# Minibinder variants against dynein light chain

Target, metazoan dynein light chain: MTESTRKAVVKNVDMAEEMQQDAIDVATQAFEKFNIEKDIAAYIKKEFDKRHGPTWHCIVGRNFGSYVTHETKHFIYFYAGQVAILLFKSG

Starting binder: EEVSLGIAVQRDYGRYYVYIFLGRNSHVLRVSRRKARRFLERQRRVLGDEIVEELIEALEEGRIVAFPSIEGRRRVEISREYLREIRRFIEENR

Predicted complex (target, then binder):
Amino acid sequence: MTESTRKAVVKNVDMAEEMQQDAIDVATQAFEKFNIEKDIAAYIKKEFDKRHGPTWHCIVGRNFGSYVTHETKHFIYFYAGQVAILLFKSG
Amino acid sequence: EEVSLGIAVQRDYGRYYVYIFLGRNSHVLRVSRRKARRFLERQRRVLGDEIVEELIEALEEGRIVAFPSIEGRRRVEISREYLREIRRFIEENR
Repeated sequence: MTESTRKAVVKNVDMAEEMQQDAIDVATQAFEKFNIEKDIAAYIKKEFDKRHGPTWHCIVGRNFGSYVTHETKHFIYFYAGQVAILLFKSG
Repeated sequence: EEVSLGIAVQRDYGRYYVYIFLGRNSHVLRVSRRKARRFLERQRRVLGDEIVEELIEALEEGRIVAFPSIEGRRRVEISREYLREIRRFIEENR
């Protein structure tokens, strides 16, 4: 049980609603387990590779600019608290 | 159109990172500020001036910018020469 739940705010998305909730849940789990953003990103990527098939990419942090291509219905960009999470399937 | 391309730059606690996503592969490269900016400048021929300028501003000002898929845009082919330049950058900064 999480002691605090980071508020998720979806900023940009091309993803089925069930998978969006899964992304938020997995991110919550990652924040409970890890404090370093690269470890959080690695956890999210690995979990999504397991649950939904490869290949996912994930960036976690406060300051980044990106331009990515992604498989249709497999892109989400959201905030968990003040930390941004970019998660997308490519390749 | 044969290879998916993703590029990200990040500034985190005074450190600079270039992310390169080529198909199923991802590379995260810790670089100097100057190298990060120079890398972005070289992407203009693929991404266009407007996108590159926004990525540079995000890097320098510490904003977050995420450009999604080029799906539905004009087709963009990635040349063998471009791929060699990207792979060289990866090798030089890994």

All structures and effects on binding here are computed predictions, plausible perhaps, but not measured.

## Step 1: Y19E+I64P+R74S

Problem: Binder Tyr19 rests on target Ile59, binder Ile64 sits among target Arg62, Phe64, Tyr77, Tyr79 and Ala84, and binder loop residue Arg74 has no steady partner. What does swapping all three do?

Solution: The combination is expected to help and becomes the baseline. Glu19 only grazes target Ile59, Pro64 keeps most of isoleucine's contacts, and Ser74 hydrogen-bonds with target Thr69, His70 and Gly91. The newly engaged loop may explain the gain, but no swap is tested alone.

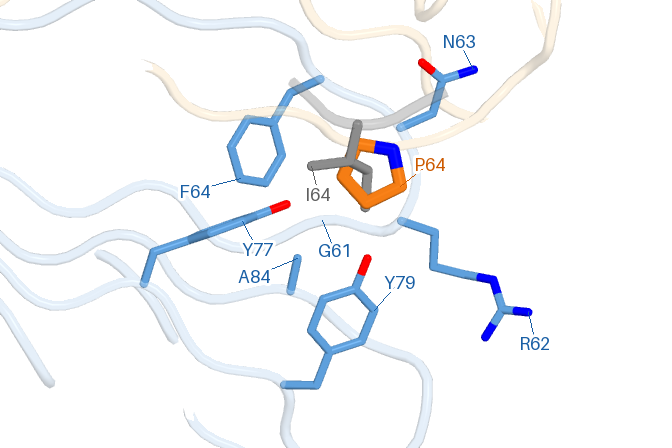
I64P near target Arg62, Phe64, Tyr79 and Ala84, with the old side chain gray, the new one orange and target residues blue. Throughout, dashed lines are the polar contacts of just the one model drawn; the text goes by what most predictions agree on, which may be fewer bonds.

## Step 2: V9I

Problem: Val9, in the binder's first strand, pairs its backbone with target Gly65. How does the slightly larger isoleucine fare?

Solution: It underperforms badly in silico. The pairing survives, while the binder loop carrying Gly72 and Ser74 loses contacts with target Thr72 and His70. Nothing at the swapped position explains so large a drop.

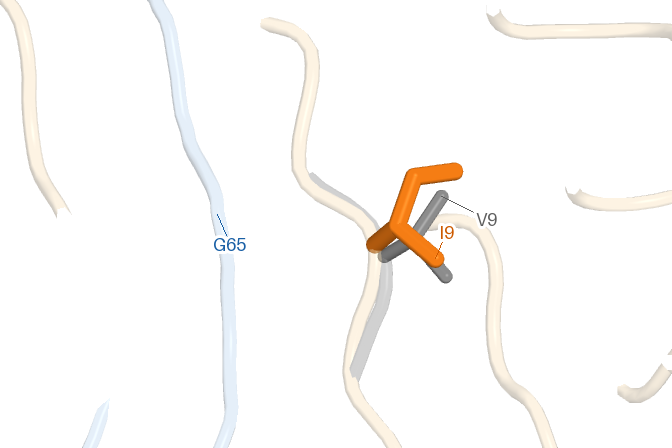
V9I beside target Gly65.

## Step 3: Q10M

Problem: Binder Gln10 lies against target Phe64 and hydrogen-bonds to the backbone of target Val60. What happens with methionine?

Solution: The swap is predicted to be deleterious. Met10 still touches target Phe64, but lacks the amide for the hydrogen bond, which probably explains the cost. Binder Ser74 also stops packing against target His70.

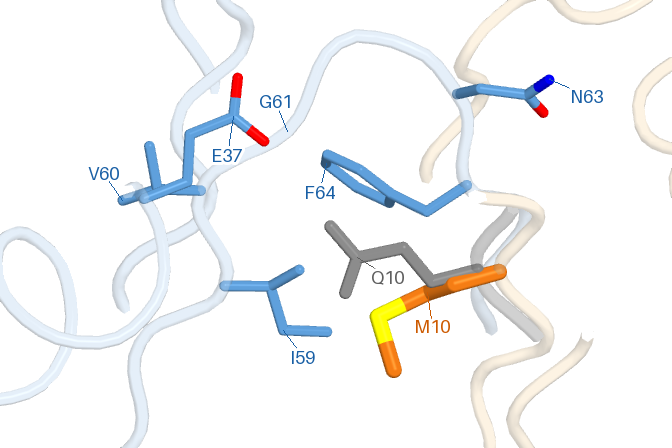
Q10M near target Val60 and Phe64.

## Step 4: F67I

Problem: Phe67, in the binder's fourth strand, pairs with the backbone of target Ser66 and Val68 and leans on target Tyr67. What does isoleucine do here?

Solution: It outperforms the baseline in silico and is carried forward. Ile67 keeps these contacts, and binder Val65 now meets target Gly65, though binder Ser74 loses some packing. A beta-branched side chain favors strand geometry and may steady the pairing.

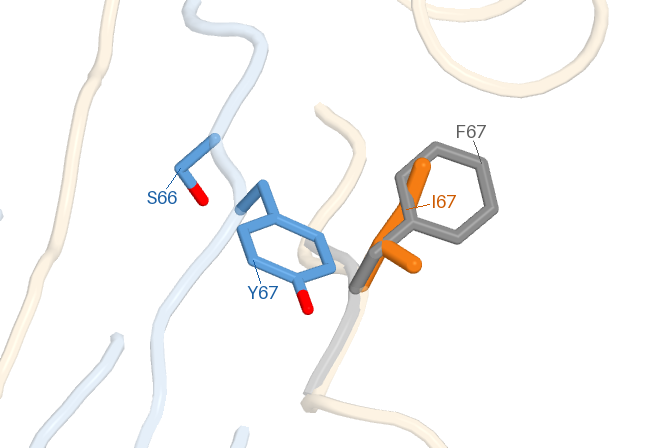
F67I beside target Ser66 and Tyr67.

## Step 5: A66P+I67F+R73Y

Problem: Binder Ala66 nestles against target Tyr77 and Leu86, binder Ile67 pairs with target Ser66 and Val68, and binder Arg73 brushes target Thr69 and His70. How do these swaps fare together?

Solution: They are expected to hurt greatly. Pro66 loses target Leu86, Phe67 loses its bond to target Val68, and Tyr73 touches target Glu71. Proline may distort the strand, but its share cannot be separated from the others, including the reversal of step 4.

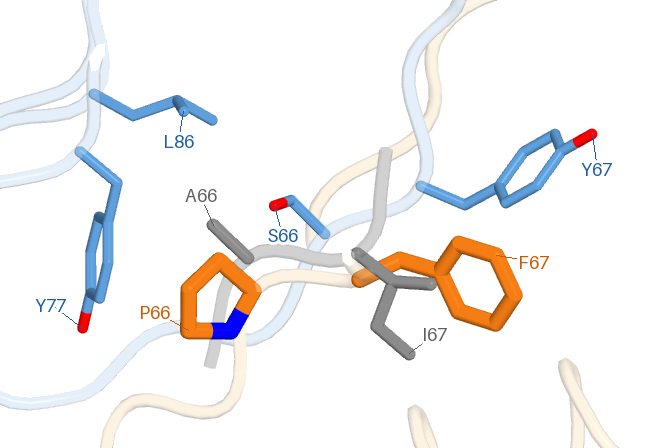
A66P+I67F near target Ser66, Tyr67, Tyr77 and Leu86.

## Step 6: A8Y+N25T+I67S

Problem: Binder Ala8 touches target Ser66, binder Asn25 skims target His57, and binder Ile67 lies against target Tyr67. What follows from changing all three?

Solution: The set is predicted to be strongly deleterious. The binder cannot be placed reliably, so its contacts are unknown. Crowding by Tyr8 or lost nonpolar packing at Ser67 could contribute.

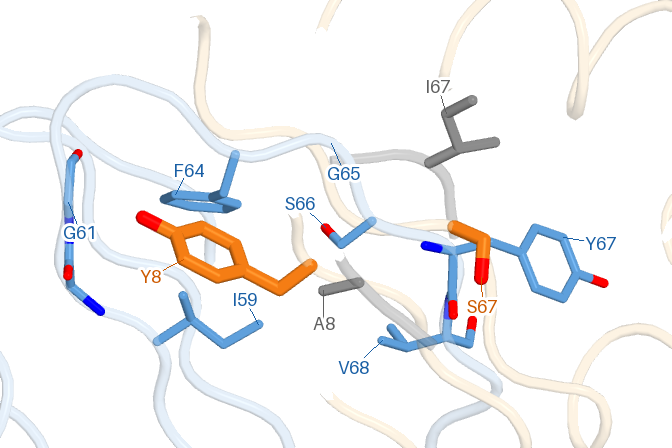
A8Y+I67S overlaid on the baseline pose, near target Ile59, Ser66 and Tyr67.

## Step 7: L47Y

Problem: Leu47, in the binder's first helix, contacts target Tyr67. How does an aromatic side chain compare?

Solution: It underperforms by a wide margin in silico. Tyr47 keeps the contact and binder Phe21 gains target Val68, but binder Gly23 loses its hydrogen bonds to target His57 and Ser90. The larger ring may shift how the binder sits.

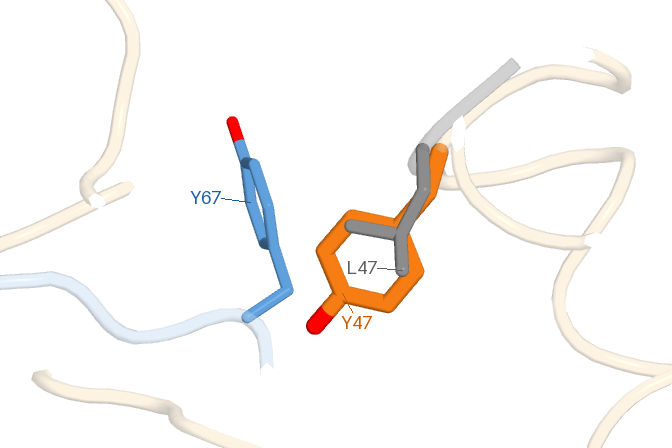
L47Y beside target Tyr67.

## Step 8: I67L

Problem: Binder Ile67 pairs with target Ser66 and Val68 and touches target Tyr67. What changes with its isomer, leucine?

Solution: Leucine is expected to hurt. Those contacts persist and binder Leu59 gains a hydrogen bond to target Asn63, but binder Val65 loses target Gly65. As with phenylalanine, the missing beta branch may matter.

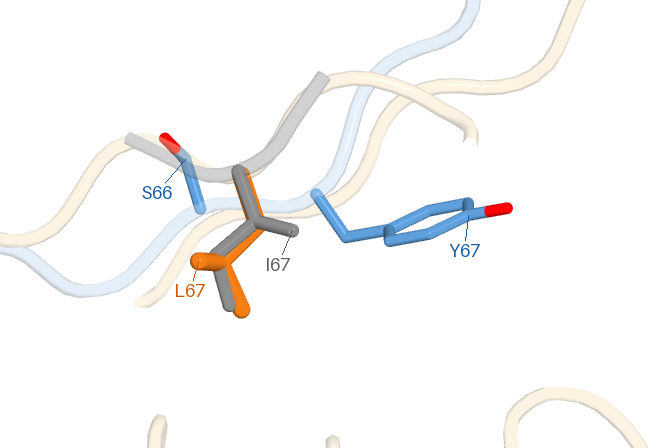
I67L beside target Ser66 and Tyr67.

## Step 9: I67W

Problem: What if binder Ile67, lying against target Tyr67, becomes tryptophan?

Solution: The predicted effect is severely deleterious, and no dependable binding arrangement emerges. Tryptophan lacks a beta branch and is probably too bulky here, so Ile67 stays.

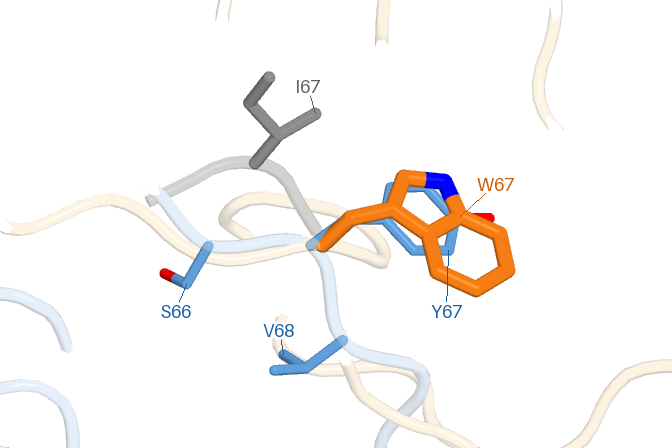
I67W overlaid on the baseline pose, near target Ser66, Tyr67 and Val68.

## Step 10: Q10M

Problem: Binder Gln10 still contacts target Val60 and Phe64. How does methionine fare now that the baseline carries Ile67?

Solution: It again underperforms in silico. The bond to target Val60 disappears as before, supporting the inference that the amide matters. Binder Val76 also loses target Thr69.

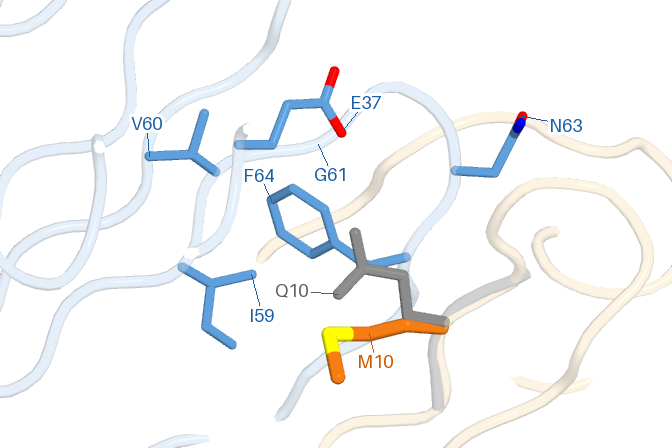
Q10M with target Ile59, Val60 and Phe64.

## Step 11: G6Y+L59H+S69Q

Problem: Binder Gly6 lightly touches target Tyr67 and Val68, and binder Leu59 grazes target Asn63. Binder Ser69 pairs with target Val68 and rests on target Thr69. What do these swaps do together?

Solution: They are expected to hurt substantially. The binder's placement becomes too uncertain to read contacts from, and no single swap can be blamed.

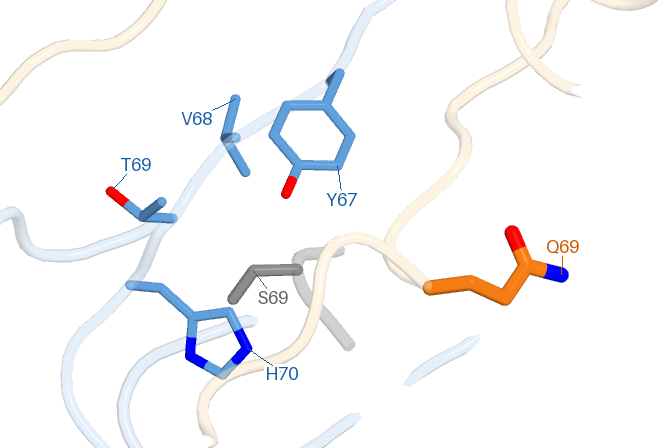
S69Q overlaid on the baseline pose, near target Val68, Thr69 and His70.

## Step 12: G6I

Problem: Gly6 lies in the binder's first strand, just reaching target Tyr67 and Val68. What happens when it alone becomes isoleucine?

Solution: The variant underperforms sharply in silico and has no trustworthy placement. There may be little room for a side chain here, which could also bear on step 11.

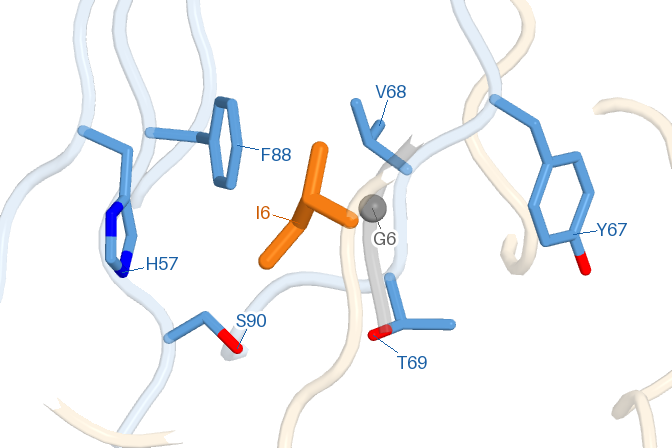
G6I among target His57, Tyr67, Val68 and Phe88.

## Step 13: V65P

Problem: Binder Val65 pairs its backbone with target Phe64 and Ser66. What does proline do at this position?

Solution: It is predicted to be highly deleterious. The pairing vanishes, and Pro65 takes over the contacts of binder Pro64 with target Arg62 and Ala84. Proline has no backbone NH to donate, which probably lets the strand slip out of register.

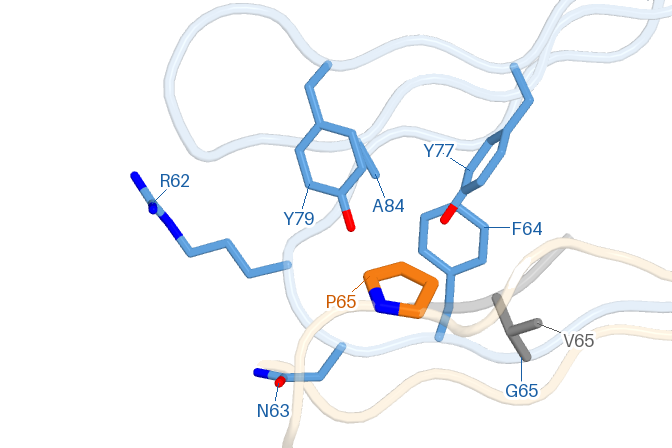
V65P near target Arg62, Phe64, Tyr77 and Ala84.

## Step 14: S4N

Problem: Binder loop residue Ser4 hydrogen-bonds to the backbone of target Gly91. How does asparagine compare?

Solution: The swap is expected to hurt. Asn4 keeps the bond and adds contact with target Ser90, so the contacts do not explain the result.

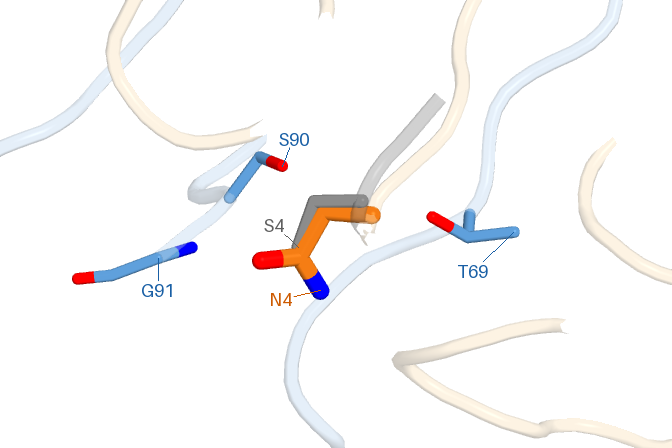
S4N near target Thr69, Ser90 and Gly91.

## Step 15: A8N

Problem: Ala8, in the binder's first strand, touches target Ser66. How does asparagine fare here?

Solution: It outperforms by a wide margin in silico and joins the baseline. Asn8 hydrogen-bonds to target Ser66 and reaches target Ile59. Binder Ser69 gains a hydrogen bond to target Tyr67, while binder Ser4 and Val65 lose some hydrogen bonding. A compact amide likely suits the neighboring serine while filling space that alanine leaves empty.

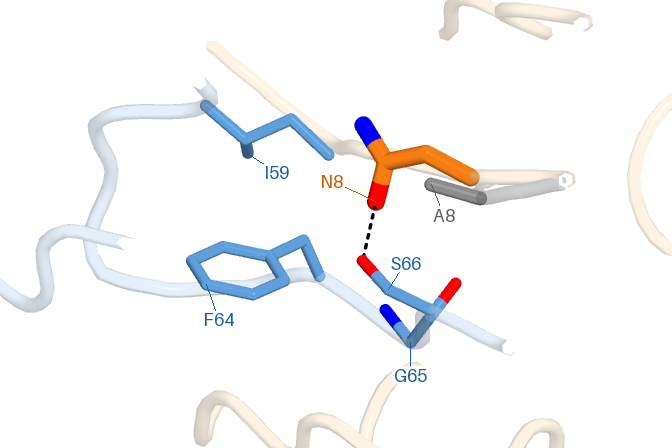
A8N near target Ile59 and Ser66.

## Step 16: F21R

Problem: Phe21, in the binder's second strand, covers target His57, Ile59 and Phe88. What does arginine do?

Solution: It is expected to hurt considerably. Arg21 hydrogen-bonds to target Ser90 but loses target Ile59, and binder Gly23 loses its bonds to target His57 and Ser90. A flexible, charged side chain probably suits this largely nonpolar patch poorly.

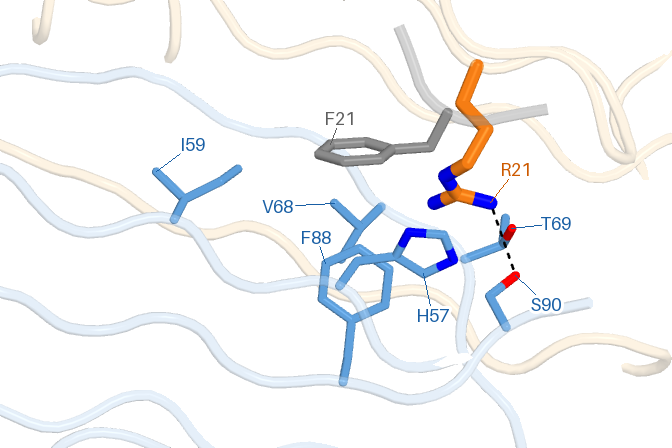
F21R near target His57, Ile59, Phe88 and Ser90.

## What the predictions favor

The best design comes from step 15. It carries A8N+Y19E+I64P+F67I+R74S and far outperforms the start in silico.

Final binder: EEVSLGINVQRDYGRYYVEIFLGRNSHVLRVSRRKARRFLERQRRVLGDEIVEELIEALEEGRPVAIPSIEGRSRVEISREYLREIRRFIEENR

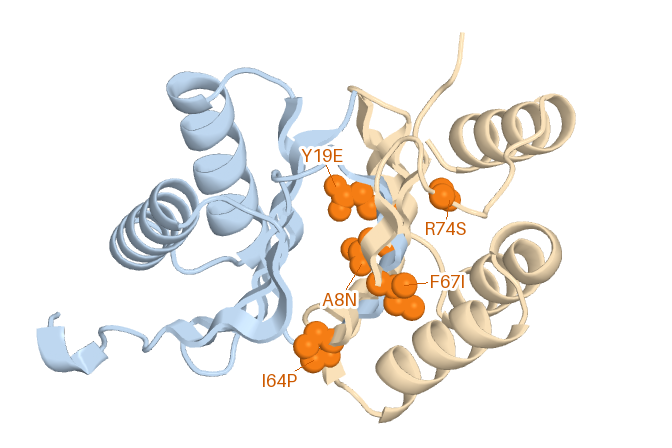
The final complex, with the target pale blue, the binder pale orange and side chains that differ from the start as orange spheres.

The predictions favor a binder whose first and fourth strands pair with the target backbone from Asn63 to His70. In the binder's first strand, they prefer tiny Gly6, valine over isoleucine at position 9, and the amides Asn8 and Gln10, which bond to target Ser66 and Val60. In the fourth, they favor a backbone NH at position 65 and beta-branched Ile67 against target Tyr67. Around these strands, binder Phe21 suits the patch at target Ile59 and Phe88, and binder Leu47 and Ser4 are preferred to the larger replacements tried.

Binder Glu19, Pro64 and Ser74 are supported only as a group. The predictions argue against bulk at binder positions 6, 47 and 67, methionine at 10, arginine at 21, and proline at 65 and possibly 66.